# Side-chain changes in a nanobody against an archaeal UPF0033 domain-containing protein

The target is a UPF0033 domain-containing protein from Archaea: MRADIVVDARYKSCPGPLIMLFETVKGATSRAFIELLATDPDAVSDVKEWVEAVGHEFLRVDVESDVYAIYVKIR

The starting nanobody, numbered sequentially along its chain, is: EVQLVESGGGLVQPGRSLTLSCAASGFTVRISLLGWYRQAPGKQRELVAAILVFSTQYADSVKGRFTISRDNAKNSIYLQMNSLRPEDTALYYCAANLPDDDPEYWGQGTQVTVSS

The predicted pose of the binder on its target:
């Protein structure tokens, strides 16, 4: 799966990954497909809650070698 | 119209506690990135604490003493300041970054003075 934007938040503690996503989404166009990379497992639930509350799409999470690849689509 | 109104500042003795409030209007605090900042005379404004959804961030100098919180029903954020020190003396500001708007919004500030 190829994303339009990749946000690299690996090795950042929460809330770092969500803040980086927040800033990215403000600049993103409609239908943008974002991949957020995180190593803090709490980032998954933070991102899901925020993305759904603002009305964008939380697509899925892939996990490999303790890296969470979180996929979000801007509506 | 976006507004942020701080309250709760004052003069307190070292070691005491104080709670700051920031009432927001024109946007919802639930999905916005909000924070408390402070500026002492002759110094640059610095982040004290930030909150976004469930996640919080603190300056190293206040960790363990200050707690940021949010009340969605009152559309407000708070800063609980415990074990206050003279070095915490500053003008404290509430600030917000909205997910769908470019500018950062600021309140007018509330003065906290920690002195014997």

Every structure and binding effect described here is a computational prediction, and none has been measured.

## 1. Pro99 to Gln

Judge the mutant that changes the binder's Pro99 to Gln: does binding drop? Yes, predicted binding drops sharply. Pro99, in the CDR3 loop, rests against the target's Phe22, whereas the Gln mutant has no reliably modelled binding position. Proline offers a nonpolar ring and stiffens the backbone, and a flexible, polar Gln probably gives up both advantages. The starting design remains the current lead.

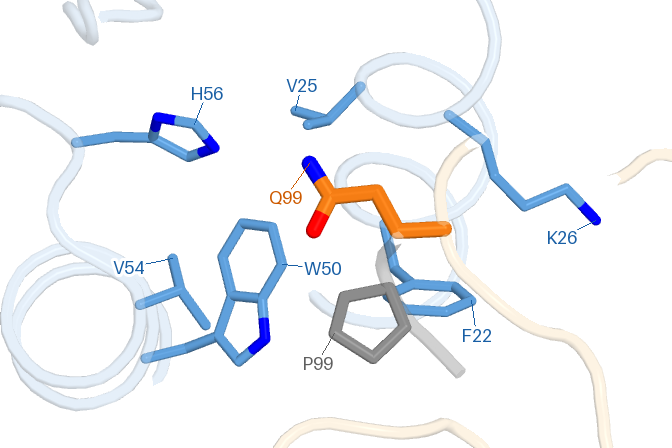
Pro99 to Gln near target Phe22, Lys26, Trp50 and Val54, with the old side chain gray, the new one orange and target residues blue. Here and below, any dashes link polar atoms that lie close in one sampled model; some don't hold up in repeat predictions, and the text doesn't count them.

## 2. Leu33 to Glu

Is Leu33 to Glu a neutral change for binding? No, it is predicted to be highly detrimental. Leu33 in CDR1 lies against the target's Ile19 and Phe22, and with Glu there the nanobody cannot be placed with confidence. The likely cost is burying a charge against hydrophobic side chains that offer it no partner.

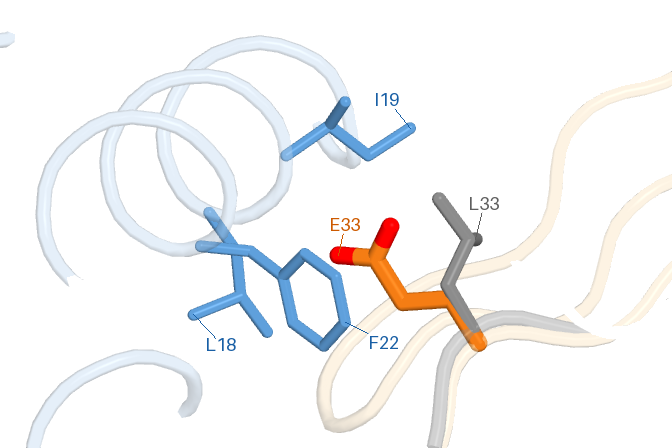
Leu33 to Glu, overlaid on the earlier design's pose, beside target Leu18, Ile19 and Phe22.

## 3. Gln57 to Tyr and Leu98 to Thr

Do Gln57 to Tyr and Leu98 to Thr reduce the binder's affinity? Yes, they reduce the computed affinity. In the current lead, Gln57 of CDR2 touches target Pro15, and Leu98 of CDR3 shares a backbone hydrogen bond with target Lys26. The mutant's placement is uncertain, so its contacts cannot show whether the bulky ring or the branched Thr is responsible.

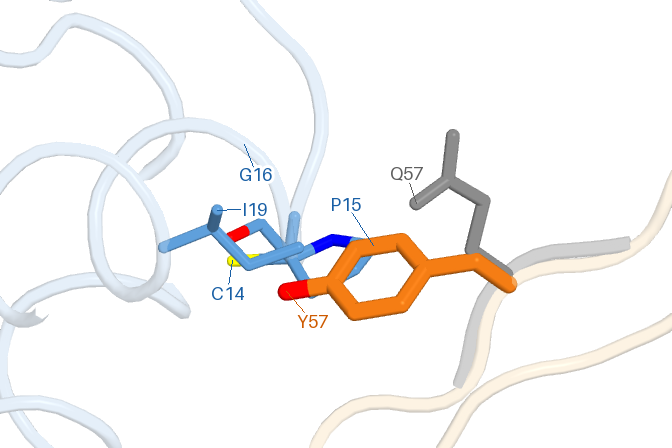
Gln57 to Tyr, superimposed on the earlier pose, near target Cys14, Pro15, Gly16 and Ile19.

## 4. Ser32 to Met and Gln57 to Met

Is the mutant with Ser32 to Met and Gln57 to Met a poorer binder than the current lead? Yes, it is predicted to be far poorer. Ser32 in CDR1 only grazes target Phe22, while Gln57 meets target Pro15. No dependable complex emerges with the methionines. A long side chain may crowd position 32, but that change is not tested alone.

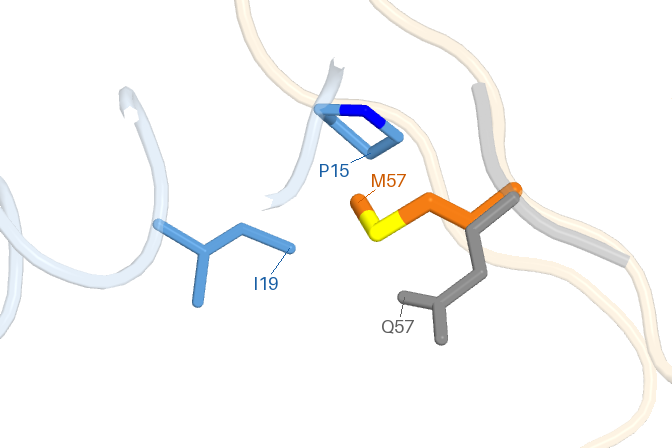
Gln57 to Met, laid over the earlier pose, with target Pro15 and Ile19.

## 5. Ser55 to Ile and Thr56 to Tyr

Could you say whether Ser55 to Ile and Thr56 to Tyr are likely to hurt the interaction? Yes, they are expected to hurt it. In CDR2, Ser55 sits against target Pro15 and hydrogen-bonds to target Asp46, while Thr56 brushes target Cys14 and Pro15. The mutant's binding geometry is unresolved. Both replacements add bulk, and Ile lacks a hydroxyl, so crowding or lost polarity could be the cause.

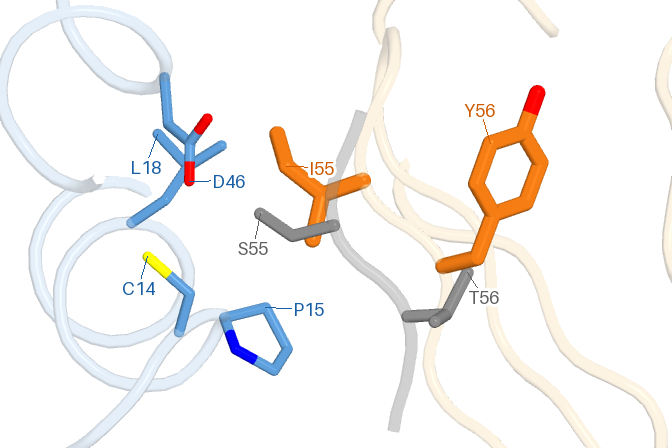
Ser55 to Ile and Thr56 to Tyr near target Cys14, Pro15, Leu18 and Asp46.

## 6. Phe54 to Trp and Leu98 to Phe

What do Phe54 to Trp and Leu98 to Phe do to affinity? They lower the predicted affinity greatly. Phe54 of CDR2 leans on target Glu49, and Leu98 has its backbone bond to target Lys26. With larger rings at both positions, no convincing bound arrangement appears, perhaps because one or both cannot fit without shifting a loop.

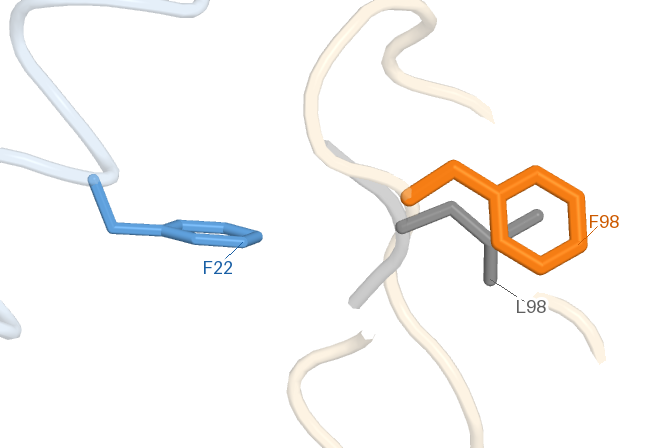
Leu98 to Phe beside target Phe22.

## 7. Leu98 to Tyr and Asp101 to Ser

Judge the mutant with Leu98 to Tyr and Asp101 to Ser: does binding drop? Yes, modelled binding drops. Both original CDR3 residues make backbone hydrogen bonds with target Lys26, and the mutant's contacts cannot be assigned reliably. Such bonds depend on loop shape, which either change might disturb. Removing a negative charge near the lysine may also matter.

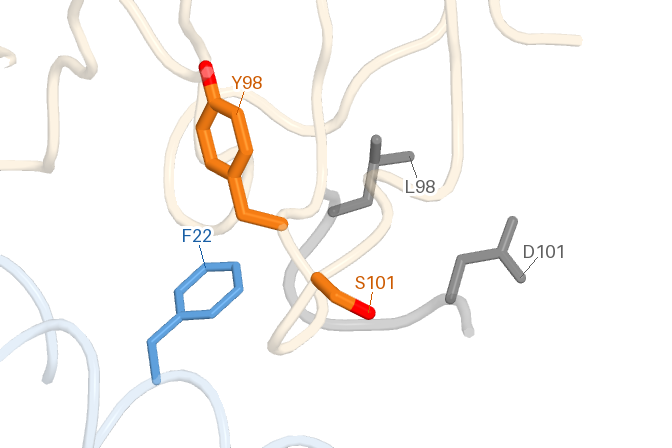
Leu98 to Tyr and Asp101 to Ser, overlaid on the earlier pose, with target Phe22.

## 8. Pro99 to Thr

Is Pro99 to Thr neutral as far as binding goes? No, it is computed to be very detrimental. Pro99's contact with target Phe22 gives way to an ill-defined complex. Thr is much closer to proline in size than Gln is, yet it also fares badly, which suggests that the ring's shape or rigidity matters more than compactness alone.

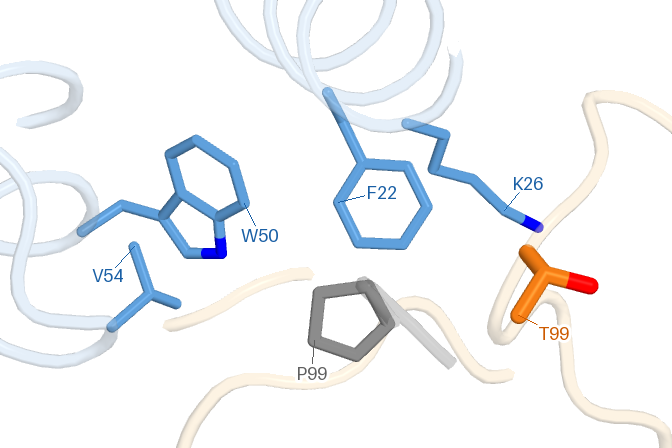
Pro99 to Thr, set on the earlier pose, among target Phe22, Lys26, Trp50 and Val54.

## 9. Ile31 to Asn and Ser55 to Met

Do Ile31 to Asn and Ser55 to Met reduce affinity? Yes, the prediction is that they do. Ile31 in CDR1 makes a backbone hydrogen bond with target Trp50 and nestles against target Ala53 and Val54, while Ser55 bonds to target Asp46. The mutant has no trustworthy pose. Polar Asn plausibly suits that nonpolar stretch of helix poorly, though Met also removes the hydroxyl at position 55.

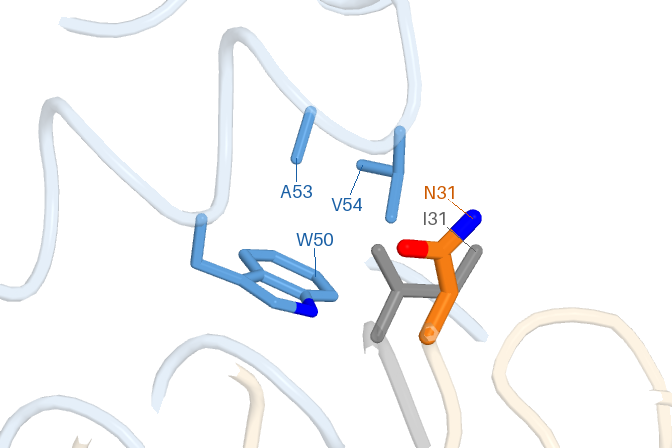
Ile31 to Asn next to target Trp50, Ala53 and Val54.

## 10. Leu33 to Asn and Pro99 to Met

Is the mutant with Leu33 to Asn and Pro99 to Met a poorer binder than the current lead? Yes, a much poorer one in the prediction. Both original residues press on target Phe22, and Leu33 also reaches target Ile19. Where the mutant would sit is unclear. Asn makes a greasy contact polar, and Met frees the backbone, so either could undo the fit.

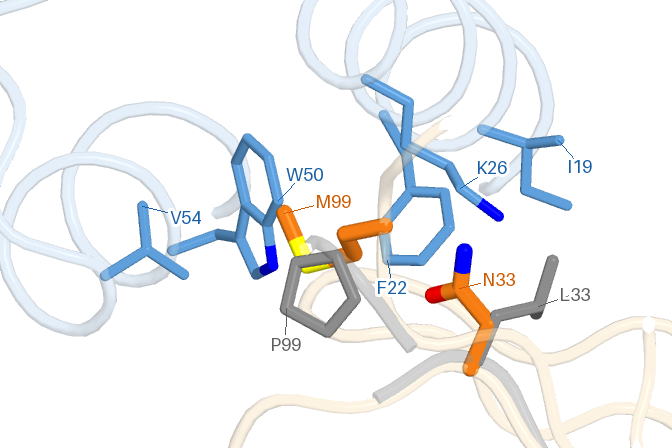
Leu33 to Asn and Pro99 to Met, superimposed on the earlier pose, near target Ile19, Phe22 and Trp50.

## 11. Ser55 to Thr and Glu104 to Thr

Would you expect Ser55 to Thr and Glu104 to Thr to hurt the interaction? No, they are predicted to help, and this mutant becomes the current lead. Position 55 trades its contacts with target Pro15 and Asp46 for packing against target Ile19. Elsewhere, binder Gln57 gains target Cys14, while binder Ile31 and Phe54 loosen from target Ala53 and Glu49, respectively.

Unlike Ile or Met, Thr keeps the hydroxyl and adds only a methyl group, which may suit the edge of this hydrophobic patch. Position 104 in CDR3 has no lasting contact before or after, but its lost charge could still contribute.

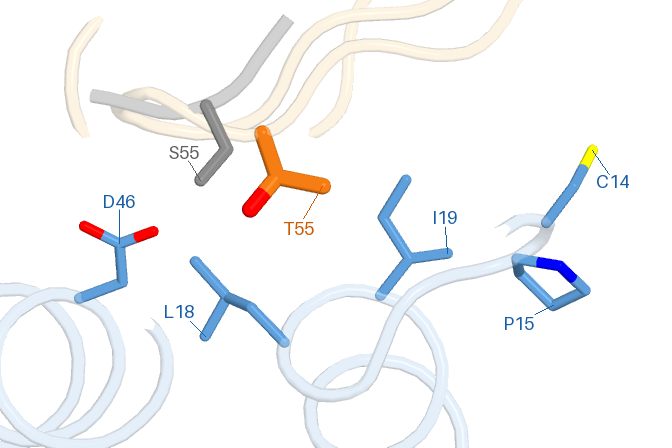
Ser55 to Thr among target Cys14, Pro15, Leu18, Ile19 and Asp46.

## 12. Asn97 to Glu

What does Asn97 to Glu do to affinity? It raises the predicted affinity, and the change joins the current lead. This CDR3 position keeps its packing against target Phe22 and adds a salt bridge to target Lys26. The new carboxylate also comes near the like charge of target Glu23, but the attraction appears to outweigh the repulsion. In addition, binder Ile31 regains target Ala53, and binder Leu52 picks up target Trp50.

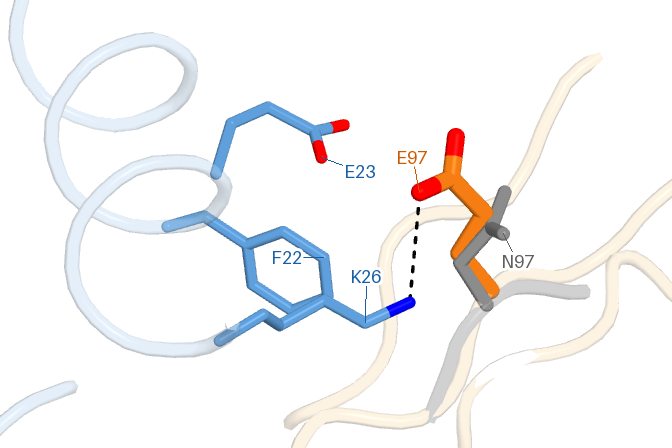
Asn97 to Glu with target Phe22, Glu23 and Lys26.

## 13. Arg30 to Trp and Leu98 to Gln

Judge the mutant with Arg30 to Trp and Leu98 to Gln: does binding drop? Yes, computed binding drops. In CDR1, Trp30 rests on target Ala53 but forfeits the arginine's salt bridge with target Glu49. Gln98 only skims target Phe22 and Lys26, and binder positions 98 and 101 both lose their backbone bonds to that lysine. The new packing seems too little to repay the lost polar contacts.

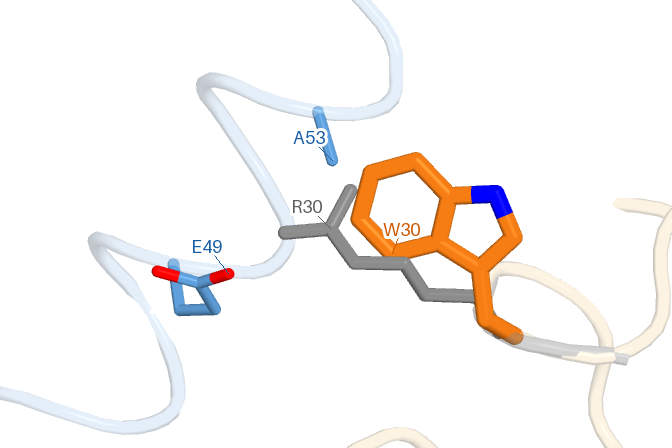
Arg30 to Trp beside target Glu49 and Ala53.

## 14. Leu33 to Met and Pro99 to Leu

Are Leu33 to Met and Pro99 to Leu neutral for binding? No, together they are predicted to be severely detrimental. In the current lead, Leu33 covers target Ile19 and Phe22, and Pro99 meets target Phe22 and Val54. Both replacements are nonpolar, yet the mutant finds no clear seat on the target. Hydrophobicity alone is apparently insufficient at one or both positions.

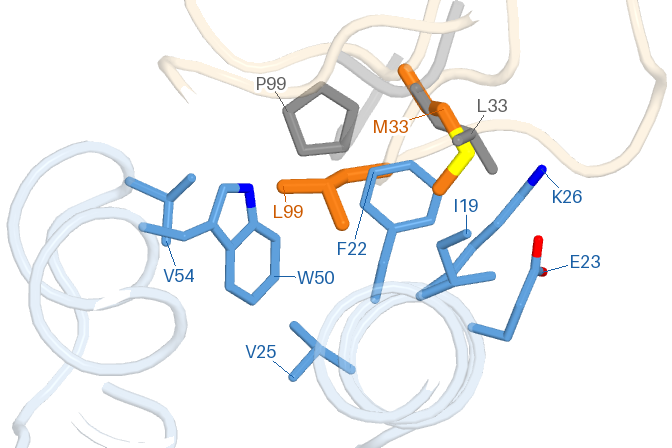
Leu33 to Met and Pro99 to Leu near target Ile19, Phe22, Trp50 and Val54.

## 15. Arg30 to Val and Leu98 to Met

Do Arg30 to Val and Leu98 to Met reduce affinity? Yes, they reduce the modelled affinity. Val30 makes no consistent contact in place of the salt bridge to target Glu49. Met98 loses the backbone bond to target Lys26 and merely brushes that residue and Phe22, while binder Thr55 slips away from target Leu18. As in mutant 13, lost polar contacts are a plausible cause, but the two positions cannot be separated.

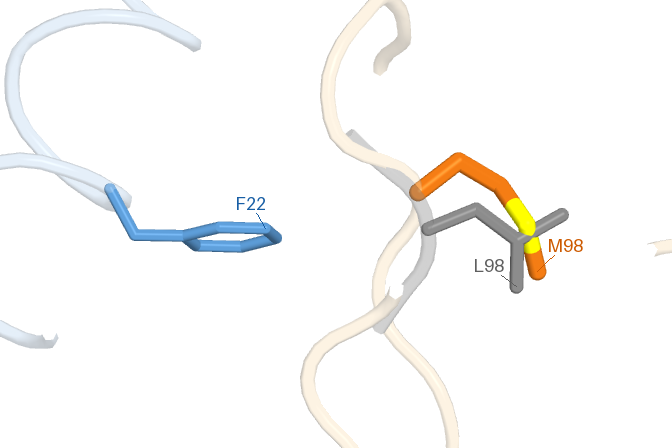
Leu98 to Met near target Phe22.

## 16. Val53 to Ala and Phe54 to His

Is the mutant with Val53 to Ala and Phe54 to His a poorer binder than the current lead? No, it is predicted to be a better one, and both CDR2 changes are carried forward. Val53 lies against target Leu18, Glu49 and Trp50, whereas Ala53 hardly reaches Leu18. His54, like the Phe before it, only grazes target Asp46 and Glu49.

These contacts do not explain the gain. Smaller side chains might let the loop settle more comfortably, or His might suit the acidic surroundings, but both ideas are conjecture.

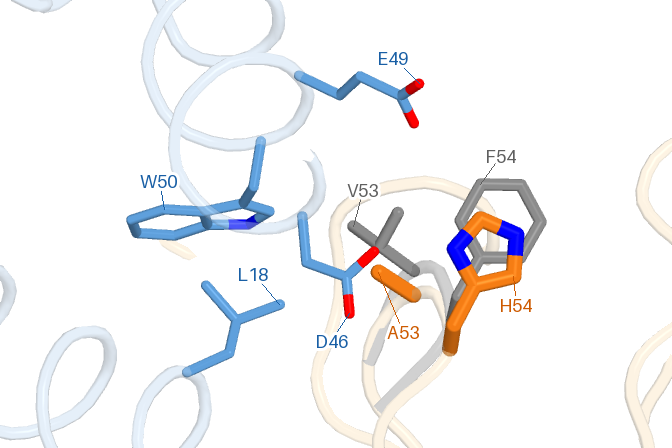
Val53 to Ala and Phe54 to His with target Leu18, Asp46, Glu49 and Trp50.

## 17. Ile31 to Val and Leu33 to Ile

Can you tell whether Ile31 to Val and Leu33 to Ile are likely to hurt the interaction? Yes, they are expected to hurt it badly. Val31 preserves the backbone bond with target Trp50 and the packing against target Ala53 and Val54. Ile33 keeps target Phe22 but loses target Ile19. Ile branches closer to the backbone than Leu does, which may spoil the fit, although a contribution from Val31 cannot be excluded.

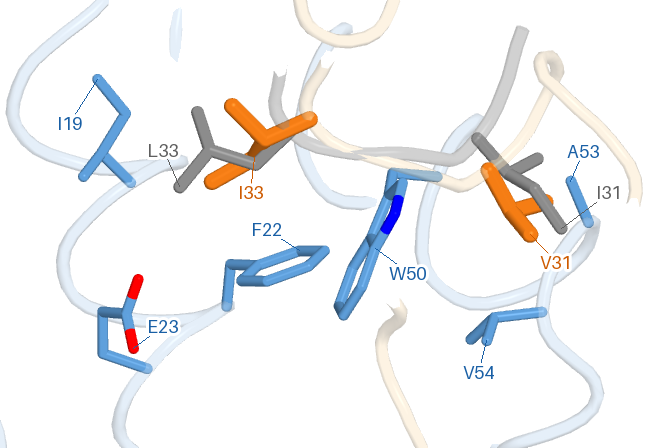
Ile31 to Val and Leu33 to Ile near target Ile19, Phe22, Trp50, Ala53 and Val54.

## 18. Leu33 to Gly

What does Leu33 to Gly do to affinity? It lowers the computed affinity steeply. Gly removes the side chain that spans target Ile19 and Phe22, and the complex is no longer modelled with confidence. No charge or bulk is introduced, so missing packing is the likely cause, perhaps along with a looser backbone.

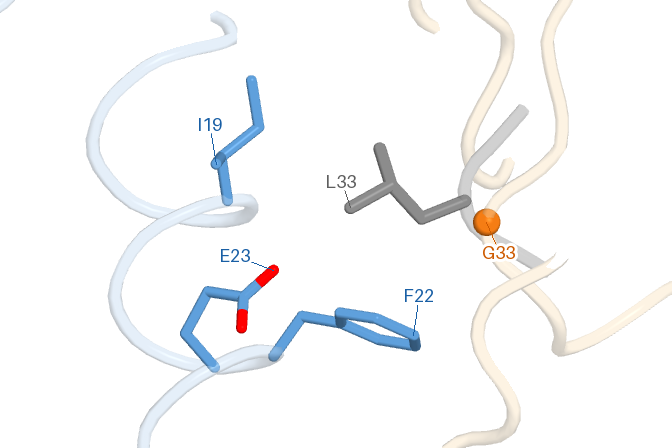
Leu33 to Gly beside target Ile19, Phe22 and Glu23.

## 19. Asp100 to Pro

Judge the Asp100 to Pro mutant: does binding drop? Yes, predicted binding drops a long way. Asp100 has no persistent contact with the target, so direct contacts do not explain why the mutant lacks a credible pose. A second proline right after binder Pro99 may force CDR3 out of the shape it needs.

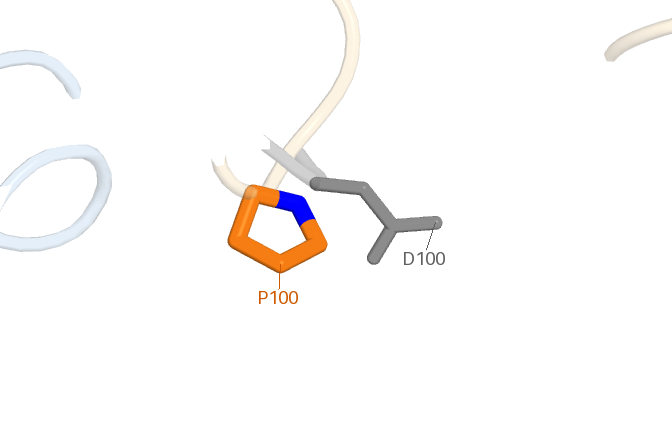
Asp100 to Pro, with no target residue close enough to be drawn.

## What the predictions favor

The best design overall is mutant 16, which is predicted to bind far better than the start. It carries Val53 to Ala, Phe54 to His, Ser55 to Thr, Asn97 to Glu and Glu104 to Thr, and its interface is modelled with moderate confidence.

Its sequence is: EVQLVESGGGLVQPGRSLTLSCAASGFTVRISLLGWYRQAPGKQRELVAAILAHTTQYADSVKGRFTISRDNAKNSIYLQMNSLRPEDTALYYCAAELPDDDPTYWGQGTQVTVSS

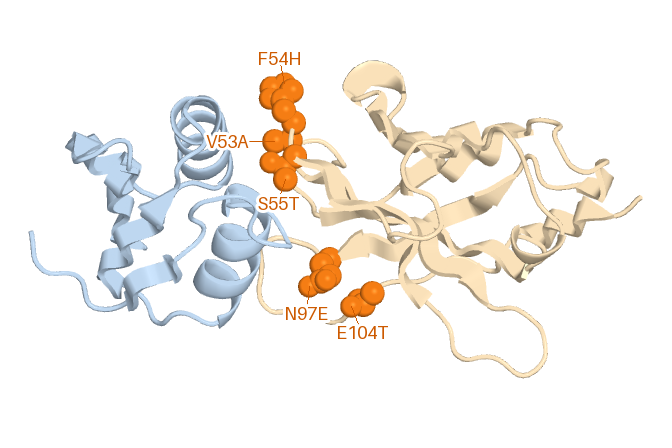
The whole final complex, with the target pale blue, the binder pale orange and side chains that differ from the start as orange spheres.

The predictions favor closely fitted nonpolar side chains over the target helix bearing Leu18, Ile19 and Phe22. Binder Leu33 spans target Ile19 and Phe22, binder Leu52 covers the same patch and reaches target Trp50, and binder Pro99 meets target Phe22 and Val54. On the neighboring helix, binder Ile31 supplies aliphatic packing against target Ala53 and Val54, plus a backbone hydrogen bond with Trp50.

Around this core, they favor an acidic side chain at binder position 97 to pair with target Lys26, along with a CDR3 shape that allows backbone bonding to that lysine, through Asp102 in the best design. In the binder's CDR2, the preferred combination is a small Ala53, a polar His54, Thr55 against target Ile19, and Gln57 against target Cys14 and Pro15.

The clearest things to avoid are replacing the binder's Leu33 or Pro99 and putting proline at position 100. Mutants that replace its Arg30, Ile31, Gln57 or Leu98, or put Ile or Met at position 55, also lose predicted affinity, though each carries a second change that may share the blame.